# Reading an Antibody Interface on a Thioredoxin Family Protein, One Replacement at a Time

The surface in question is a patch of a thioredoxin family protein from Persicobacter. A strand runs through its middle, a loop lies at one end, helices flank it, and the chain's tail closes one side. The binder covering it is an antibody Fv, a heavy and a light variable domain. No assay stands behind what follows: the structures are computed, and so is every effect on binding.

Target sequence: MEANSPNIKSLSETDYRSSIQERQRAVVLFTAPWCGMCKRLKPLFAAKSVEFPAIDFFTVDIGQFPDLRKEANVTSLPFFATYKEGVLQAHQATNKPDVFINLLKSLLDD

Starting binder, heavy and light chains: VH: EVQLEESGPELVRPGTSVKISCKASGYTSTVKRLGWVKQRPGHGFEWIGDIRLRTDVVTNNEKFRGKAILTADTSSSTAYMQLSSLTSEDSAVYFCARYNGKIFYLDYWGQGTSVTVSS VL: DIVLTQAAFSNPVTLGASASISCRSSKSLVVYKDKNFLYWYLQKPGQSPQLLIYQASNRFSGAPDRFSGSGSGTDFTLRISRVEAEDVGVYYCAQGLQLPVTFGGGTKLEIK

Residues are numbered sequentially along each chain as shown, not by an antibody numbering scheme.

In the starting model, the heavy chain reaches the target's strand residue Q89 through R33 and R52, and its tail residue D109 through R54. Heavy F104 lies against the target's K84, E85 and V87. On the light chain, Y32 meets Q21, K35 pairs with E85, F37 rests on V87, and L99 sits by L88 and H91. This is the first working design, and each round compares a variant with the working design of the moment.

## Heavy R33L, heavy F104S and light L97V

How would you describe the impact of heavy R33L, heavy F104S and light L97V, made together, on binding?

Negative, most likely. Heavy R33, in CDR-H1, hydrogen-bonds to both the backbone and the side chain of the target's Q89. Heavy F104, in CDR-H3, covers K84, E85 and V87, while light L97, in CDR-L3, only grazes L88. The model doesn't place the new side chains reliably. A plausible reason for the loss is that leucine's side chain cannot hydrogen-bond to Q89 as arginine's does, but the round cannot divide the blame among three replacements. The working design is unchanged.

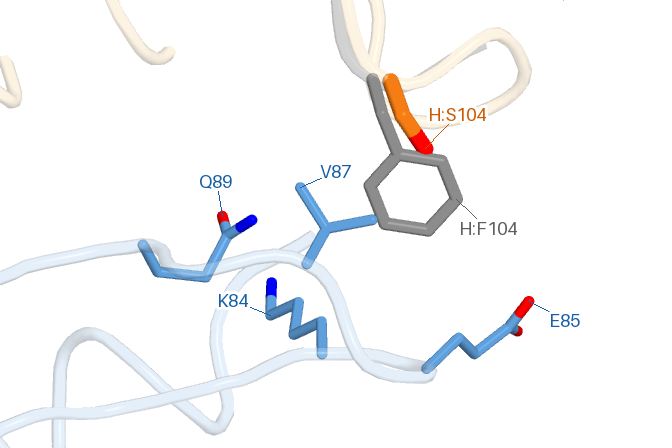
Heavy F104S, with the old side chain in gray, the new one in orange and the target's K84, E85, V87 and Q89 in blue, the variant laid onto the earlier design's pose. The close-ups each come from a single predicted structure, whose polar contacts are dashed; the description keeps to bonds found in a majority of the models.

## Light Y32G

Where does the light Y32G variant stand relative to the working design in terms of binding the target?

Behind it, by the model's prediction. Light Y32, in CDR-L1, packs against the target's Q21 and E22, and its backbone hydrogen-bonds to Q21. Glycine keeps a backbone but has no side chain to pack with, which probably accounts for the loss. Its own placement is uncertain, so the fate of the hydrogen bond is unclear. Y32 stays for now.

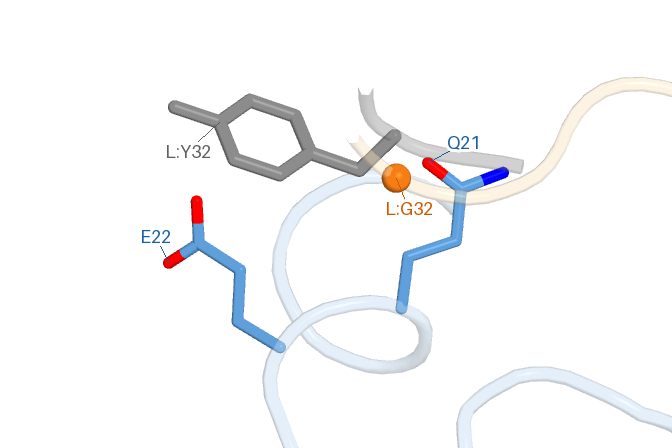
Light Y32G beside the target's Q21 and E22, the variant laid onto the earlier design's pose.

## Heavy R52H, light Y32G and light F37L

Would you expect heavy R52H, light Y32G and light F37L, made together, to destabilise the binder–target complex?

No, the complex is likely stabilised, and by a large margin. Heavy R52, in CDR-H2, starts with a hydrogen bond to the backbone of the target's Q89 and packing on S106. As histidine it keeps S106 and gains packing and a hydrogen bond at D109. Nearby, heavy K32 forms a salt bridge with D109 and also packs on D110, although heavy R54 gives up some of its contacts there. Light G32 now only brushes Q21, and light L37 still packs on V87, as phenylalanine did.

The likeliest reason is the stronger engagement of the acidic D109, but the gain belongs to the trio. Notice that Y32G, unfavorable alone, is part of it. All three replacements carry forward into a new working design.

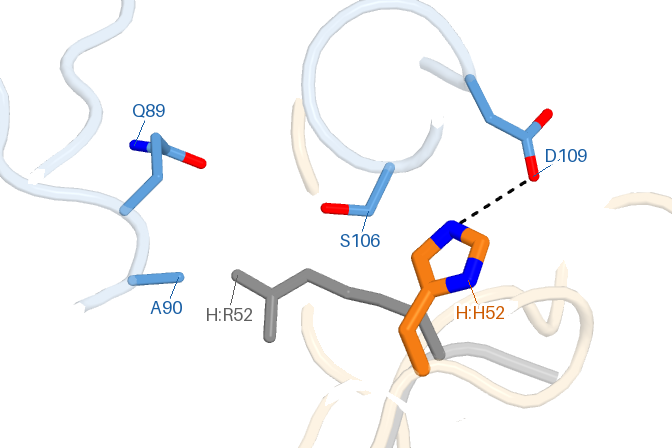
Heavy R52H beside the target's Q89, A90, S106 and D109.

## Heavy R54E, heavy F104Y and light G32F

Do heavy R54E, heavy F104Y and light G32F, made together, weaken binding?

Yes, they are predicted to, and heavily. Heavy R54, in CDR-H2, forms a salt bridge with the target's D109. Glutamate is negatively charged, like D109, so it probably swaps attraction for repulsion. Heavy F104 loses its purely nonpolar ring to one with a hydroxyl, and light G32, which barely meets Q21, becomes a bulky phenylalanine. None of the new side chains is placed dependably, and the shares of the loss cannot be separated. The working design stands.

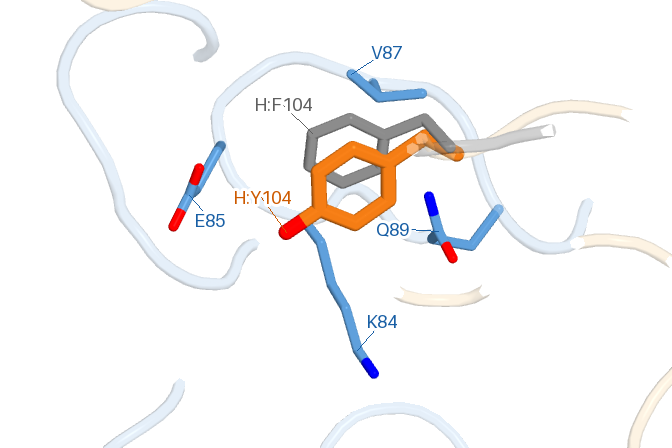
Heavy F104Y beside the target's K84, E85, V87 and Q89.

## Heavy R33H, heavy T59Y and heavy Y99S

Would heavy R33H, heavy T59Y and heavy Y99S, made together, leave the binder binding the target any differently from the working design?

Yes, far more weakly, according to the model. Two of these positions serve the target's Q89: heavy R33 hydrogen-bonds to its backbone and side chain, and heavy Y99, in CDR-H3, adds another hydrogen bond. Heavy T59, in CDR-H2, packs on H91. Histidine and serine are shorter than the residues they replace and may not reach Q89, though the new positions are too uncertain to confirm that. The replacements share the result, and none is kept.

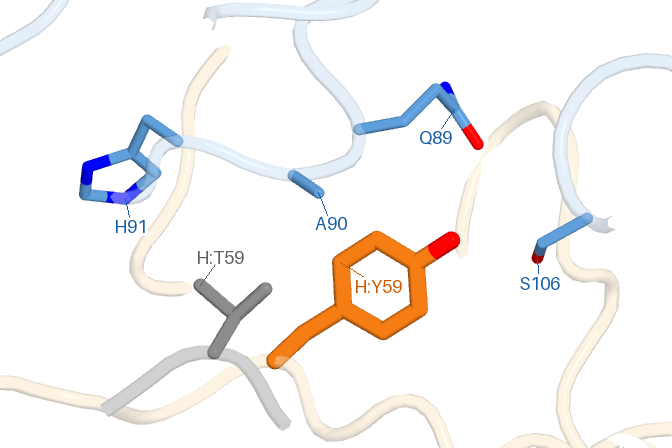
Heavy T59Y beside the target's Q89, A90, H91 and S106.

## Light K35L

How would you describe the impact of light K35L on binding?

Strongly negative, most likely. Light K35, in CDR-L1, forms a salt bridge with the target's E85, in the loop between two strands. Leucine carries no charge, so it cannot replace that pairing, which is the probable reason for the loss. With only one residue changed, the verdict belongs to this position alone. The lysine stays.

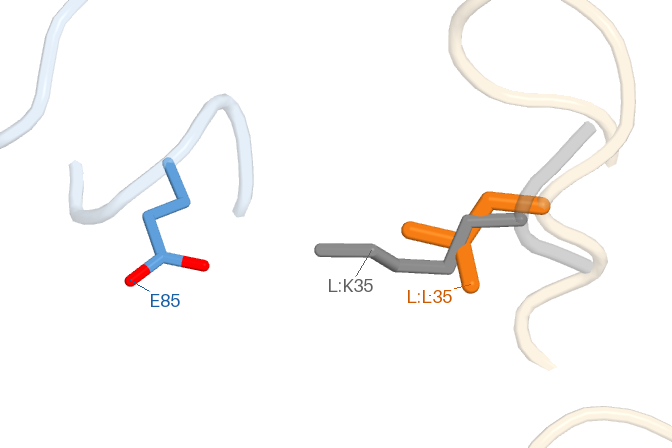
Light K35L beside the target's E85, the variant laid onto the earlier design's pose.

## Heavy F104G

Where does the heavy F104G variant stand relative to the working design in terms of binding the target?

Far behind it, the model predicts. The phenylalanine covers the target's K84, E85 and V87, whereas glycine keeps no lasting contact. Other residues form new charged contacts: heavy R33 with D110 and heavy K102 with E85. Meanwhile, heavy Y99 loses its hydrogen bond to Q89, and heavy T59 its packing on H91. The missing nonpolar ring probably matters more than the new charge pairs can repay. The working design keeps F104.

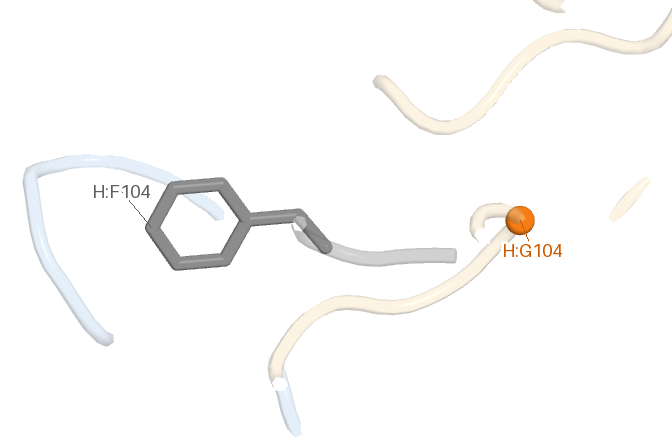
Heavy F104G, with the old binder laid onto the new pose and no target residue close enough to be drawn.

## Light G32T

Would you expect light G32T to destabilise the binder–target complex?

Yes, the complex is likely destabilised, plainly though not drastically. The curious part is that threonine packs on the target's Q21, which glycine barely meets. An added contact thus comes with weaker predicted binding, and the contacts don't explain why. Glycine remains at this position.

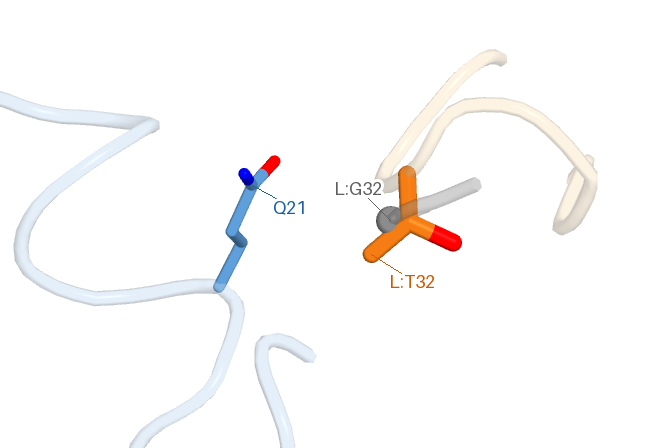
Light G32T beside the target's Q21.

## Light L99F

Does light L99F weaken binding?

No, it is predicted to strengthen it. Light L99, in CDR-L3, packs on the target's L88 and H91, and its backbone hydrogen-bonds to N73. Phenylalanine keeps all of that and extends the packing to Q89 and A90. The larger aromatic side chain probably helps by covering more of the strand. L99F joins the working design.

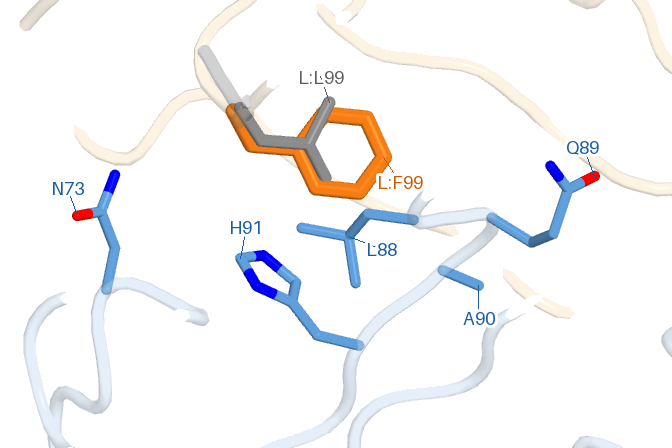
Light L99F beside the target's N73, L88, Q89, A90 and H91.

## Light L37F

Would light L37F leave the binder binding the target any differently from the working design?

Yes, far more weakly, by prediction. This replacement restores the starting residue in CDR-L1. Both leucine and phenylalanine pack on the target's V87, so the direct contact looks much the same. Around it, light V31 moves from G86 to Q21, and heavy T59 gains packing on A90. These small shifts don't account for so large a loss. Leucine stays.

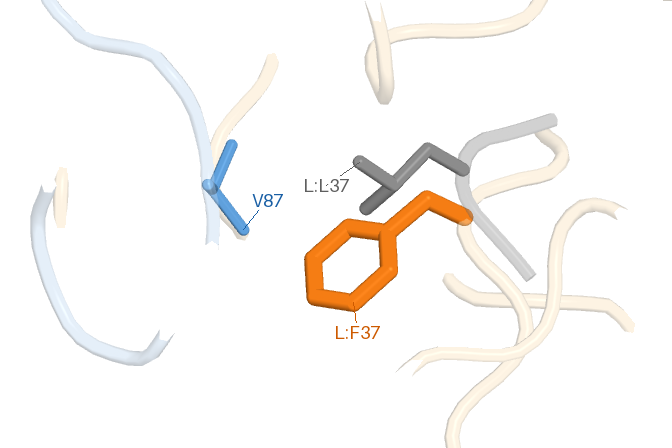
Light L37F beside the target's V87.

## Heavy F104P, light L37F and light F99T

How would you describe the impact of heavy F104P, light L37F and light F99T, made together, on binding?

Strongly negative, most likely. Before the change, heavy F104 covers K84, E85 and V87 on the target, light L37 packs on V87, and light F99 spans L88 to H91. Afterwards, none of the three new side chains has a dependable position. Threonine is smaller than phenylalanine and not aromatic, so it probably covers less of the strand. L37F is already unfavorable alone, but the shares of this combined loss remain unknown. The working design is untouched.

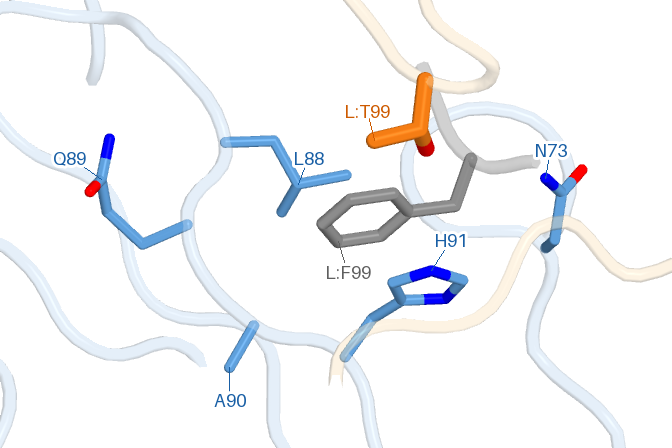
Light F99T beside the target's N73, L88, Q89, A90 and H91.

## Heavy L106Y

Where does the heavy L106Y variant stand relative to the working design in terms of binding the target?

Ahead of it, the model predicts. Heavy 106 lies in CDR-H3, yet neither the leucine nor the tyrosine holds a steady contact with the target. The contacts therefore leave the gain unexplained. An indirect effect within the binder is possible, but nothing here shows one. L106Y is carried forward.

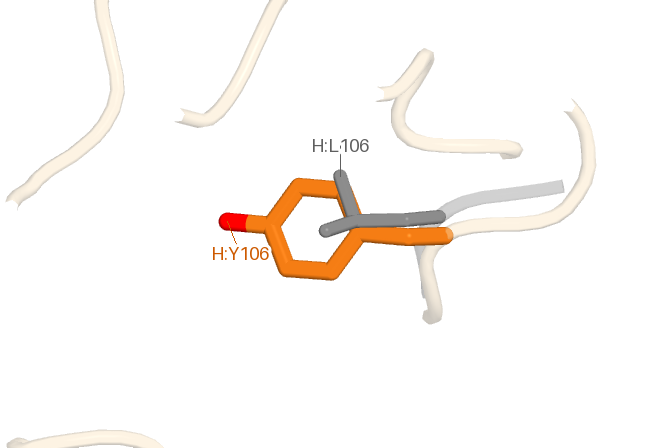
Heavy L106Y, with no target residue close enough to be drawn.

## Heavy H52K, heavy T55S and heavy T59W

Would you expect heavy H52K, heavy T55S and heavy T59W, made together, to destabilise the binder–target complex?

Yes, the complex is likely destabilised, and severely. All three sit in CDR-H2. Heavy H52 packs on the target's S106 and D109 and hydrogen-bonds to D109; heavy T55 packs on K105 and S106; heavy T59 packs on H91 and hydrogen-bonds to its backbone. Tryptophan is much bulkier than threonine and may not fit beside H91. Since the new side chains lack reliable positions and changed together, that remains a suspicion. None is adopted.

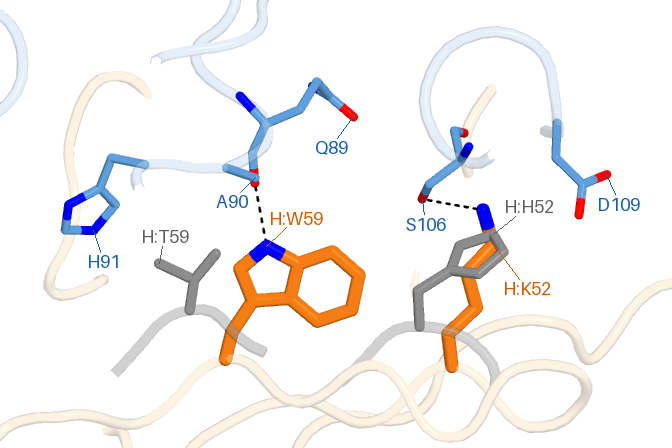
Heavy H52K and heavy T59W beside the target's Q89, A90, H91, S106 and D109.

## Heavy F104L

Does heavy F104L weaken binding?

No, binding looks unaffected in the prediction. Leucine still packs on the target's K84 and V87, though it loses E85. Elsewhere, heavy T55 gains packing on N102, the backbone of heavy G101 hydrogen-bonds to K84, and heavy E62 lets go of T75. Leucine is also nonpolar, which probably lets it stand in for phenylalanine. With no predicted advantage, it isn't carried forward, and F104 remains.

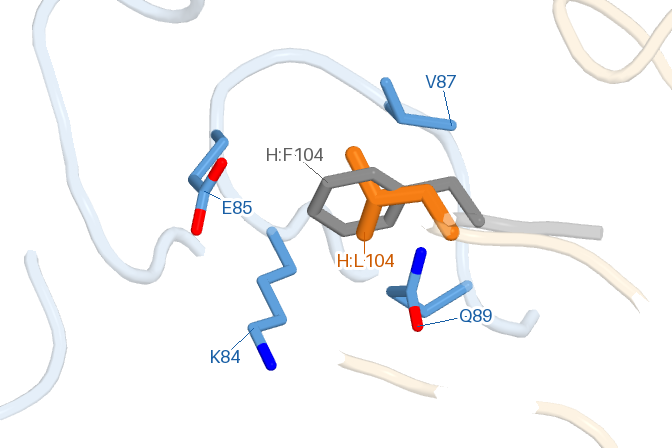
Heavy F104L beside the target's K84, E85, V87 and Q89.

## Light Q98M

Would light Q98M leave the binder binding the target any differently from the working design?

Yes, far more weakly, the model suggests. Light Q98, in CDR-L3, touches the target's K70, E71 and L88 only lightly. With methionine, the whole binder is modelled in a different pose, where M98 packs on E51. Such a shift prevents a like-for-like comparison, and the contacts don't show what causes it. Glutamine stays.

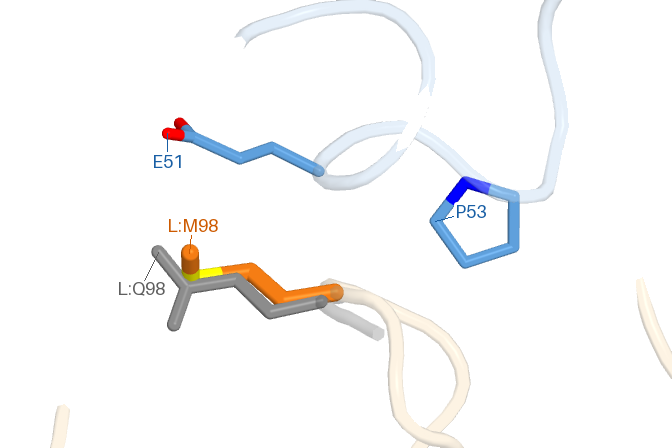
Light Q98M beside the target's E51 and P53, with the old binder laid onto the new pose.

## The design that remains

The final design carries heavy R52H and L106Y, with light Y32G, F37L and L99F. It is predicted to bind far more strongly than the starting design.

Final binder, heavy and light chains: VH: EVQLEESGPELVRPGTSVKISCKASGYTSTVKRLGWVKQRPGHGFEWIGDIHLRTDVVTNNEKFRGKAILTADTSSSTAYMQLSSLTSEDSAVYFCARYNGKIFYYDYWGQGTSVTVSS VL: DIVLTQAAFSNPVTLGASASISCRSSKSLVVGKDKNLLYWYLQKPGQSPQLLIYQASNRFSGAPDRFSGSGSGTDFTLRISRVEAEDVGVYYCAQGLQFPVTFGGGTKLEIK

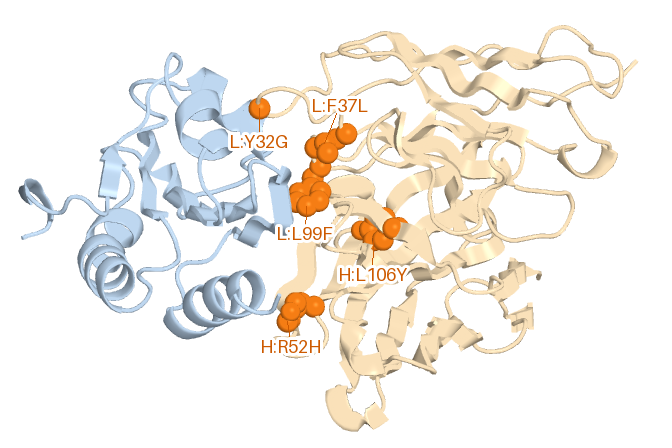
The whole final complex, with the target in pale blue, the binder in pale orange and the side chains that differ from the start as orange spheres.

## What does this target want from a binder?

The predictions favor a nonpolar side chain at heavy 104, over the target's K84 and V87. Phenylalanine and leucine perform alike there, while glycine alone is very costly. Serine, tyrosine and proline appear only in losing groups, so the case against them is weaker.

At light 35, they favor a positive charge facing E85; leucine is a poor substitute. At light 99, a broad aromatic along L88 to H91 is preferred over leucine. Light 37 favors leucine over phenylalanine in the later design, though both touch V87.

Toward the tail, D109 appears to suit positively charged or hydrogen-bonding partners: heavy K32, H52 and R54. An acidic residue at heavy 54 is best avoided, although glutamate was tried only in company. Heavy R33 and Y99 are worth keeping for their hydrogen bonds to Q89, as are the threonines at heavy 55 and 59, with the same caution about grouped replacements.

Light 32 depends on its surroundings: tyrosine beats glycine in the starting design, yet glycine beats threonine later. Light 98 favors glutamine over methionine, and heavy 106 favors tyrosine over leucine, both for reasons the contacts don't reveal. The broader lesson is to match charge and nonpolar surface first, then retest each position as its neighbors change.